Our target is the P27 family phage terminase small subunit from Lactobacillaceae.

Target sequence: MGVLNQKKMREELLSKINSDSQIEIEKVERYCLLVKHFAAIERKVGNNNLVVVKNGSQEYWKVNPGISEMNKINAQLINLGKDMGLSAPPGSIQGDDYGAGDLV

Starting minibinder sequence: GLLERLNRELERIIREGGPDAAERIERILRELEREGRRIERALERVEEEIRRRGISAGYQVVFEYKYILMTIKTIAAKAQAALKNIERAQ

Every structure and outcome we discuss is a model's prediction, and none has been measured in an experiment.

## Mutant 1: V61A

Carrying V61A, the modelled complex appears about as stable as that of the starting design, our incumbent. In the binder's third helix, valine rests against target loop residues A88 and P89, while the smaller alanine reaches only P89. Backbone hydrogen bonds from the binder's N-terminal end to target L103 also disappear, at no apparent cost. We keep the incumbent.

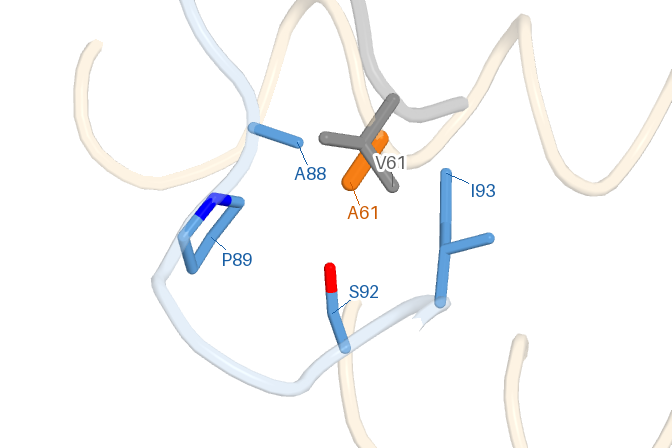
V61A beside target A88, P89, S92 and I93, with the old side chain in gray, the new one in orange and target residues in blue. Each close-up shows one of several predicted models, with close polar atoms joined by dashes; the description keeps to bonds found in a majority of the models.

## Mutant 2: R51F

R51F against this target: essentially no predicted effect. The arginine, in binder helix 2, only grazes target M1 and V3, and phenylalanine finds no lasting partner. A hydrophobic ring presumably offers little without a surface to cover, and the incumbent stays.

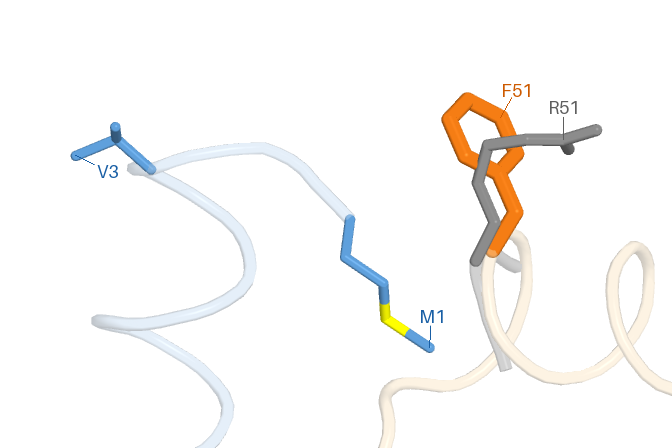
R51F, shown with target M1 and V3.

## Mutant 3: I28V/E49A

I28V/E49A is expected to leave binding much as it is. Both mutations sit in binder helix 2. Position 28 has no persistent contact with the target before or after, while shortening E49 gives up its contact with target I93. That contact looks dispensable, but neither mutation is kept.

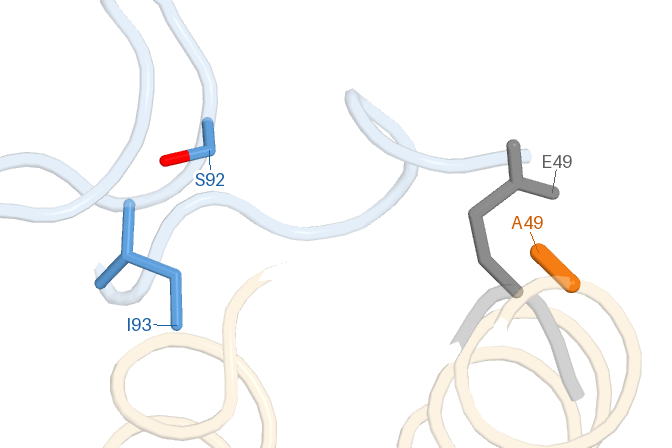
E49A near target S92 and I93.

## Mutant 4: F63E/A77V

F63E/A77V is predicted to be unfavorable for binding. Binder F63, in helix 3, nestles among target L4, V35, F38, N74 and L77, whereas glutamate merely brushes target Y31. Further along the helix, valine at 77 keeps target N49 and V63 and adds L50. Putting a charge in a largely hydrophobic site is the likelier problem, though we can't separate the two mutations here. The incumbent holds.

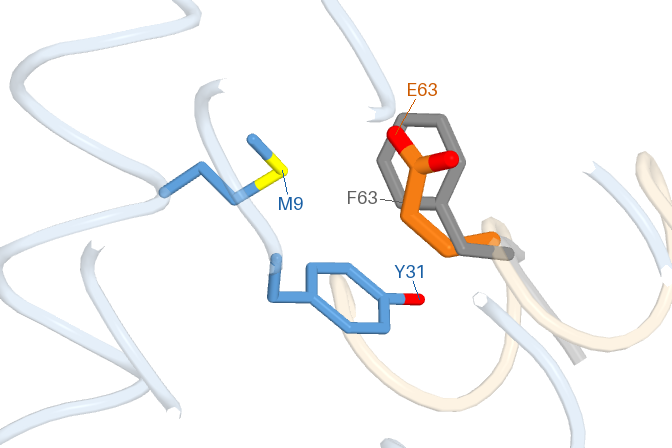
F63E with target M9 and Y31, the old binder overlaid on the new pose.

## Mutant 5: T74L

The predicted consequence of T74L: stronger binding. This helix 3 threonine only skims target V63, I67 and N71, but leucine settles against I67, suggesting that a longer, nonpolar side chain bridges the gap. Nearby, binder T71 gains a hydrogen bond to target N71, although binder K66 loses its salt bridge with target E42. This mutant becomes the incumbent.

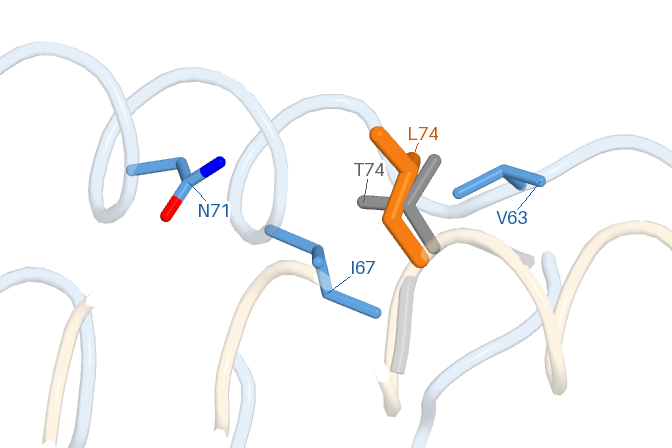
T74L among target V63, I67 and N71.

## Mutant 6: I68P

So here's the deal with I68P: it's predicted to bind the target better. Binder position 68 trades target L103 for Y98, and the binder shifts its pose. Its F63 regains contact with target F38 and a backbone hydrogen bond to N74, while its Q60 hydrogen-bonds to target Y31.

Proline lacks the backbone hydrogen a helix normally uses, so you might expect trouble within helix 3. The benefit may come from reseating the binder as much as from proline's own contact. We carry I68P forward with T74L.

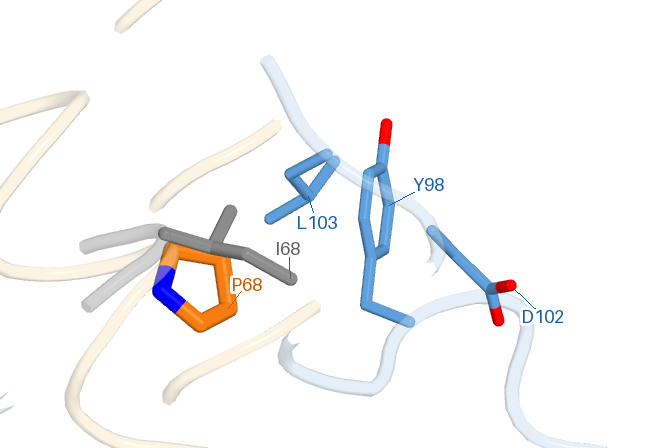
I68P with target Y98, D102 and L103.

## Mutant 7: A42E/Y67T

With A42E/Y67T, the modelled complex appears less stable than the incumbent's. Binder Y67, in helix 3, lies across target N71, N74, A75 and I78. Threonine hydrogen-bonds to target N74 and touches Y98, but leaves much of that helical surface uncovered. The new glutamate in binder helix 2 hardly reaches target S92 and I93. Losing the ring plausibly explains the decline, though Y67T isn't tested alone. We drop both mutations.

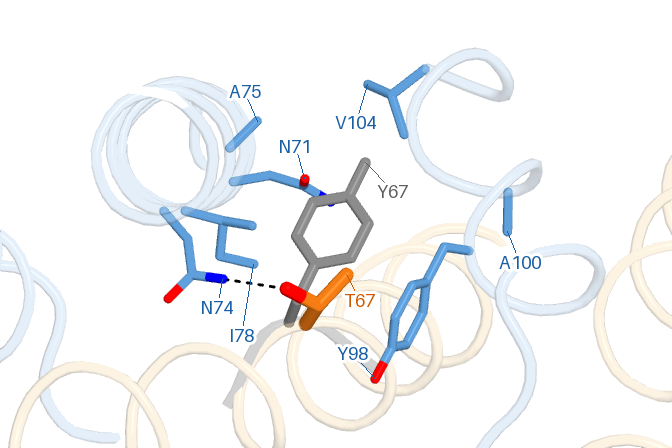
Y67T with target residues including N71, N74, A75, I78 and Y98.

## Mutant 8: P68W/K84W

P68W/K84W against this target: strongly unfavorable in the prediction. Both sit in binder helix 3. Tryptophan at 68 still touches target Y98, and tryptophan at 84 keeps target W61 but loses L50. Binder Y67, K78 and A81 also lose contact with target A75, V63 and K62, respectively. The bulky rings may disturb how the helix lies, but these modest changes don't fully explain so large a drop. The incumbent stays.

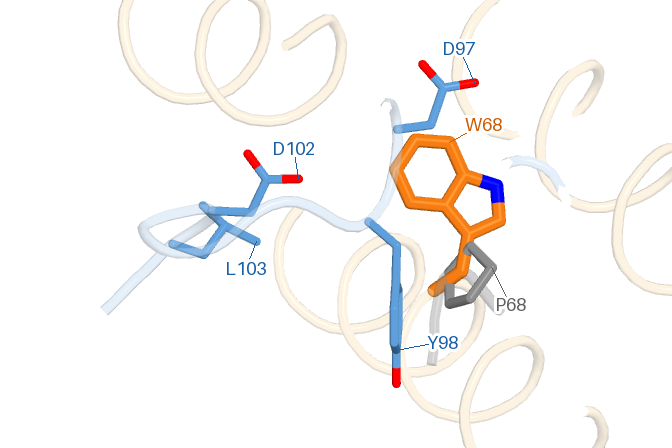
P68W beside target D97, Y98, D102 and L103.

## Mutant 9: Y59I/M70V

Y59I/M70V is expected to improve binding. In binder helix 3, position 59 goes from touching target L4 and M9 to touching L4 and Y31. Valine at binder position 70 keeps target F38 and M70 and adds N71. Meanwhile, binder I55 gains target K8 and M9, plus a backbone hydrogen bond to E12. Compact, branched side chains may let the helix sit closer. The credit belongs to the pair, and both join the incumbent.

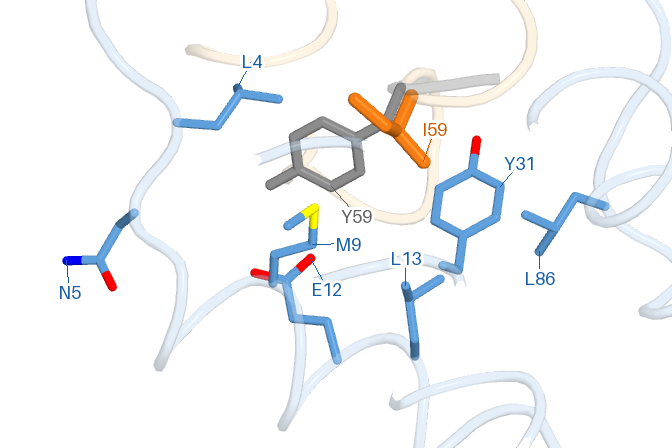
Y59I with target residues including L4, M9, E12 and Y31.

## Mutant 10: F63I

F63I is computed to be unfavorable for binding. Phenylalanine contacts target V35, F38 and L77, with a backbone hydrogen bond to N74. Isoleucine retains only L77 of these and picks up target M1. Being hydrophobic apparently isn't enough at this helix 3 position, which seems to need the ring's reach and shape. We keep F63.

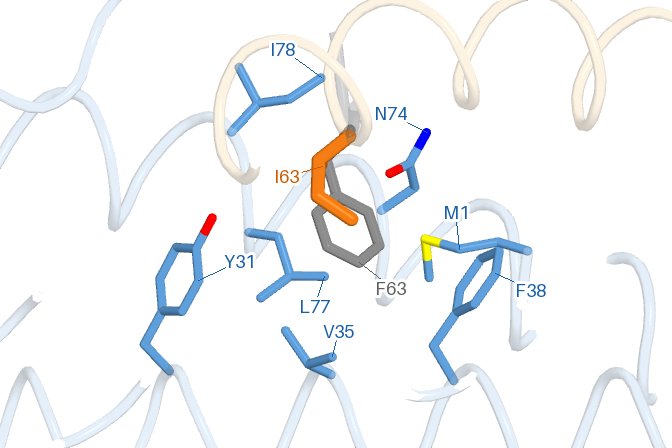
F63I with target residues including M1, V35, F38, N74 and L77.

## Mutant 11: V61A/V62F

The modelled consequence of V61A/V62F: strengthened binding. In binder helix 3, V62 has no lasting partner, but phenylalanine reaches target M1 and L4. Alanine at 61 meets target P89, where valine only grazed A88. Binder helix 2 joins in too, with E47, I50 and R51 all contacting target V3.

V61A alone was neutral in the starting design, which points toward the new ring covering the target's hydrophobic N-terminal end, although the background has since changed. Both mutations enter the incumbent.

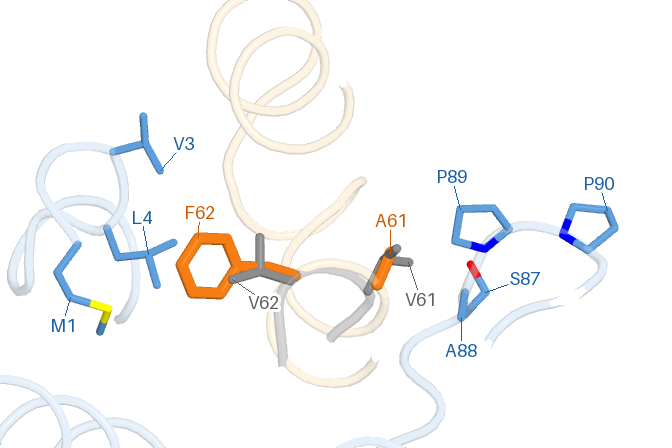
V61A/V62F with target residues including M1, V3, L4, A88 and P89.

## Mutant 12: Q60H/E64Q

Here's the deal with Q60H/E64Q: its predicted binding is about the same. In binder helix 3, histidine at 60 loses glutamine's hydrogen bond to the backbone of target I78, but lies against target I78, G81, K82, L86 and S87. Glutamine at 64 loosens that position's contact with target I78. New packing may offset the losses, and the incumbent is unchanged.

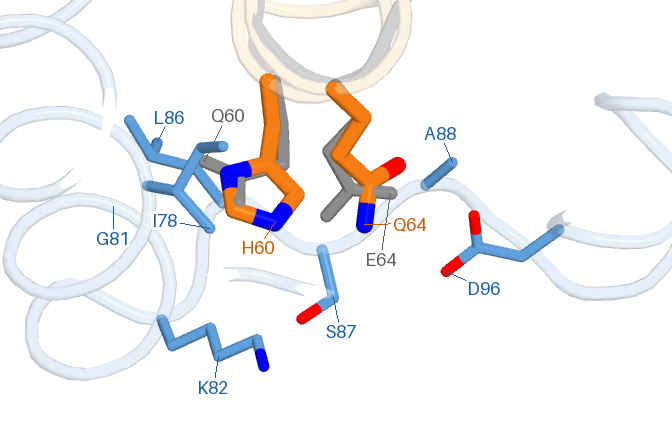
Q60H/E64Q with target residues including I78, G81, K82, L86 and S87.

## Mutant 13: R45K/K78G

Carrying R45K/K78G, the computed complex appears about as stable as the incumbent's. Binder position 45, in helix 2, has no steady partner either way. In helix 3, glycine gives up most of lysine's contact with target V63, so that contact seems to contribute little. We keep neither mutation.

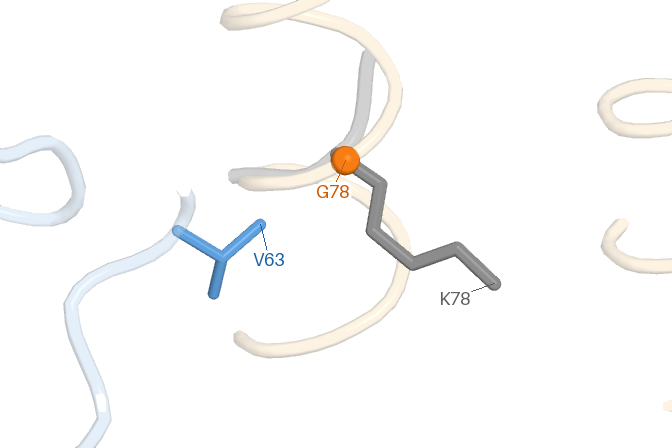
K78G next to target V63.

## Mutant 14: E4Y

E4Y against this target: no appreciable effect predicted. In binder helix 1, glutamate brushes target D96, and tyrosine brushes D97. Removing a negative charge near aspartates sounds helpful, and binder L2 does gain a backbone hydrogen bond to target D97, but the position is probably too peripheral to matter. The incumbent stays.

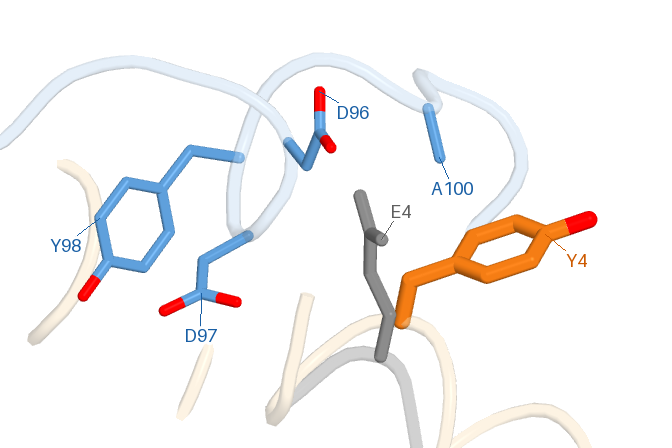
E4Y near target D96, D97, Y98 and A100.

## Mutant 15: G1H/Q80N

G1H/Q80N is expected to leave binding about where it is. At the binder's N-terminal tip, a glancing contact with target D97 becomes a hydrogen bond between backbones. In helix 3, the shorter asparagine loses glutamine's hydrogen bond to target N49 and most of its contact with L50. These changes may cancel, or both may be minor. Neither is carried forward.

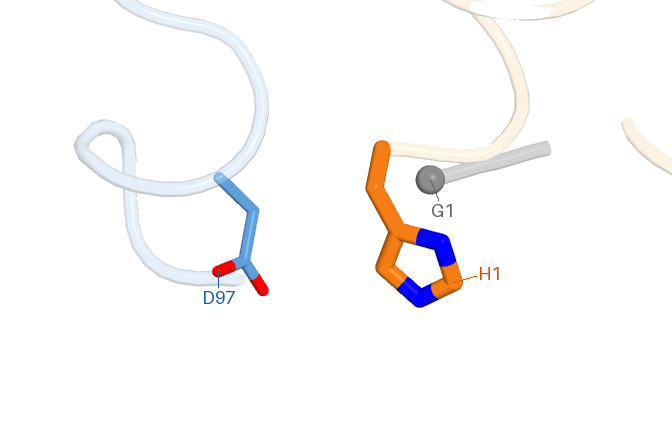
G1H beside target D97.

## Mutant 16: E64V

E64V is predicted to be neutral for binding. Glutamate and valine both lean on target I78 from binder helix 3, and no other contacts change. This suggests that the position supplies a little carbon surface and that its charge matters little. We stay with the incumbent.

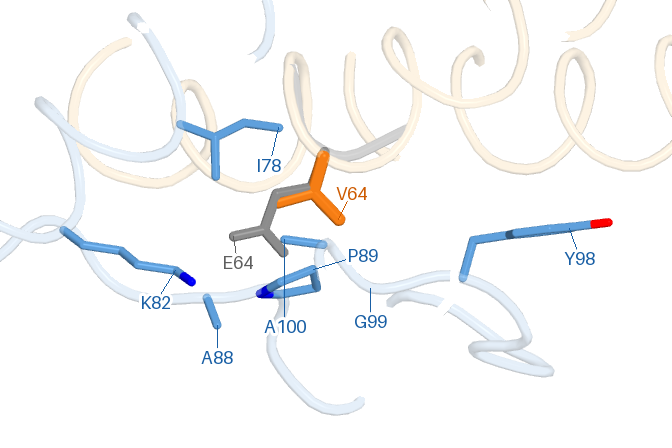
E64V with target residues including I78, K82 and Y98.

## Mutant 17: Y67F/R88K

The expected consequence of Y67F/R88K: preserved binding. Phenylalanine keeps all of binder Y67's contacts, along target N71, N74, A75, I78 and Y98, and adds target A100. The hydroxyl therefore looks optional, consistent with the ring doing the work. Near the end of binder helix 3, lysine still touches target E59 but lacks arginine's hydrogen bond to its backbone. The incumbent holds.

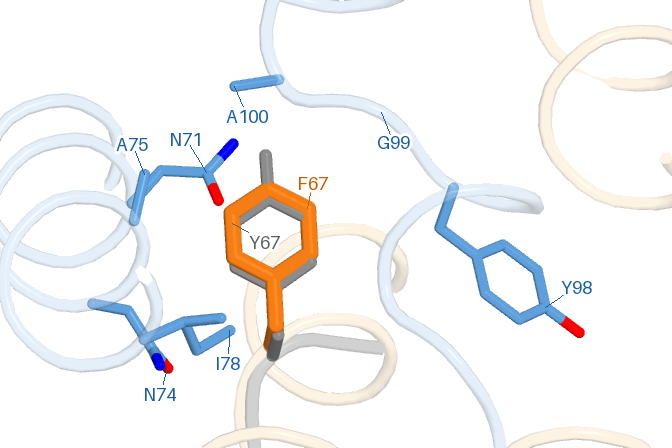
Y67F with target residues including N71, N74, A75, I78, Y98 and A100.

## Mutant 18: F63Q

So here's the deal with F63Q: it's predicted to bind far worse. Glutamine preserves the backbone hydrogen bond to target N74 and the contact with L77, but loses target L4, V35 and F38. A flexible polar amide seems a poor substitute for a ring among these nonpolar side chains. As with glutamate and isoleucine here, losing target V35 and F38 accompanies the decline. The incumbent keeps F63.

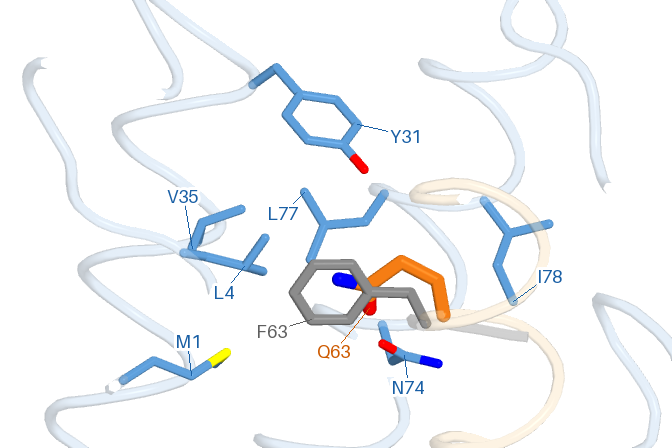
F63Q with target residues including L4, V35, N74 and L77.

## Mutant 19: L2A

With L2A, the modelled complex appears about as stable as the incumbent's. At the start of binder helix 1, leucine and alanine both barely reach target D97, so there is presumably little to lose. Binder Y65 gains a hydrogen bond to the backbone of target G91, without evident benefit. We leave this mutation out.

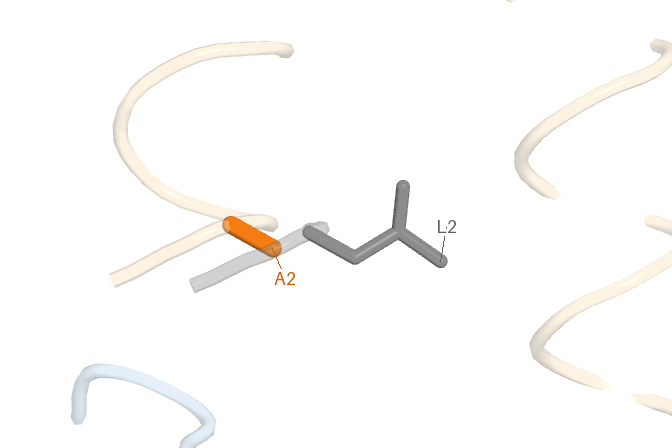
L2A, with no target residue near enough to draw.

## What this target wants

The overall best is mutant 11, which carries Y59I/V61A/V62F/I68P/M70V/T74L. It is predicted to bind far better than the starting design, and its interface is modelled with confidence.

Final sequence: GLLERLNRELERIIREGGPDAAERIERILRELEREGRRIERALERVEEEIRRRGISAGIQAFFEYKYPLVTIKLIAAKAQAALKNIERAQ

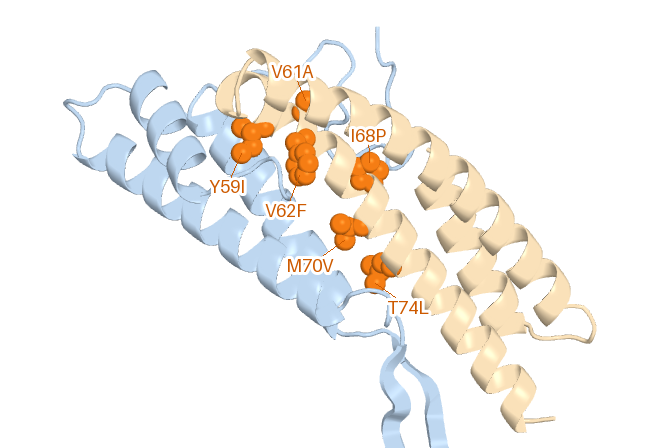
The whole final complex, with the target in pale blue, the binder in pale orange and side chains that differ from the start as orange spheres.

The predictions favor an interface carried mainly by binder helix 3. Its clearest requirement is phenylalanine at 63, against target L4, V35, F38 and L77. An aromatic ring also seems preferred at binder position 67, where tyrosine or phenylalanine covers the target helix from N71 to I78.

Around those rings, the predictions favor well-fitted nonpolar side chains on the binder: leucine at 74 for target I67, proline at 68 beside target Y98, isoleucine at 59 together with valine at 70, and phenylalanine at 62, paired with alanine at 61, to reach target M1 and L4.

Polar contacts border this core, including binder K66 with target E42, and binder Q60, Q80 and R88 with target I78, N49 and E59, respectively. Mutants lacking the hydrogen bonds from 60, 80 or 88 fare about the same, as do those altered at binder position 64 or in helix 1.

What the predictions discourage is replacing binder F63 with a charged, polar or smaller aliphatic side chain. On the less direct evidence of paired mutations, also avoid a small polar residue at 67, and tryptophans at 68 and 84 together.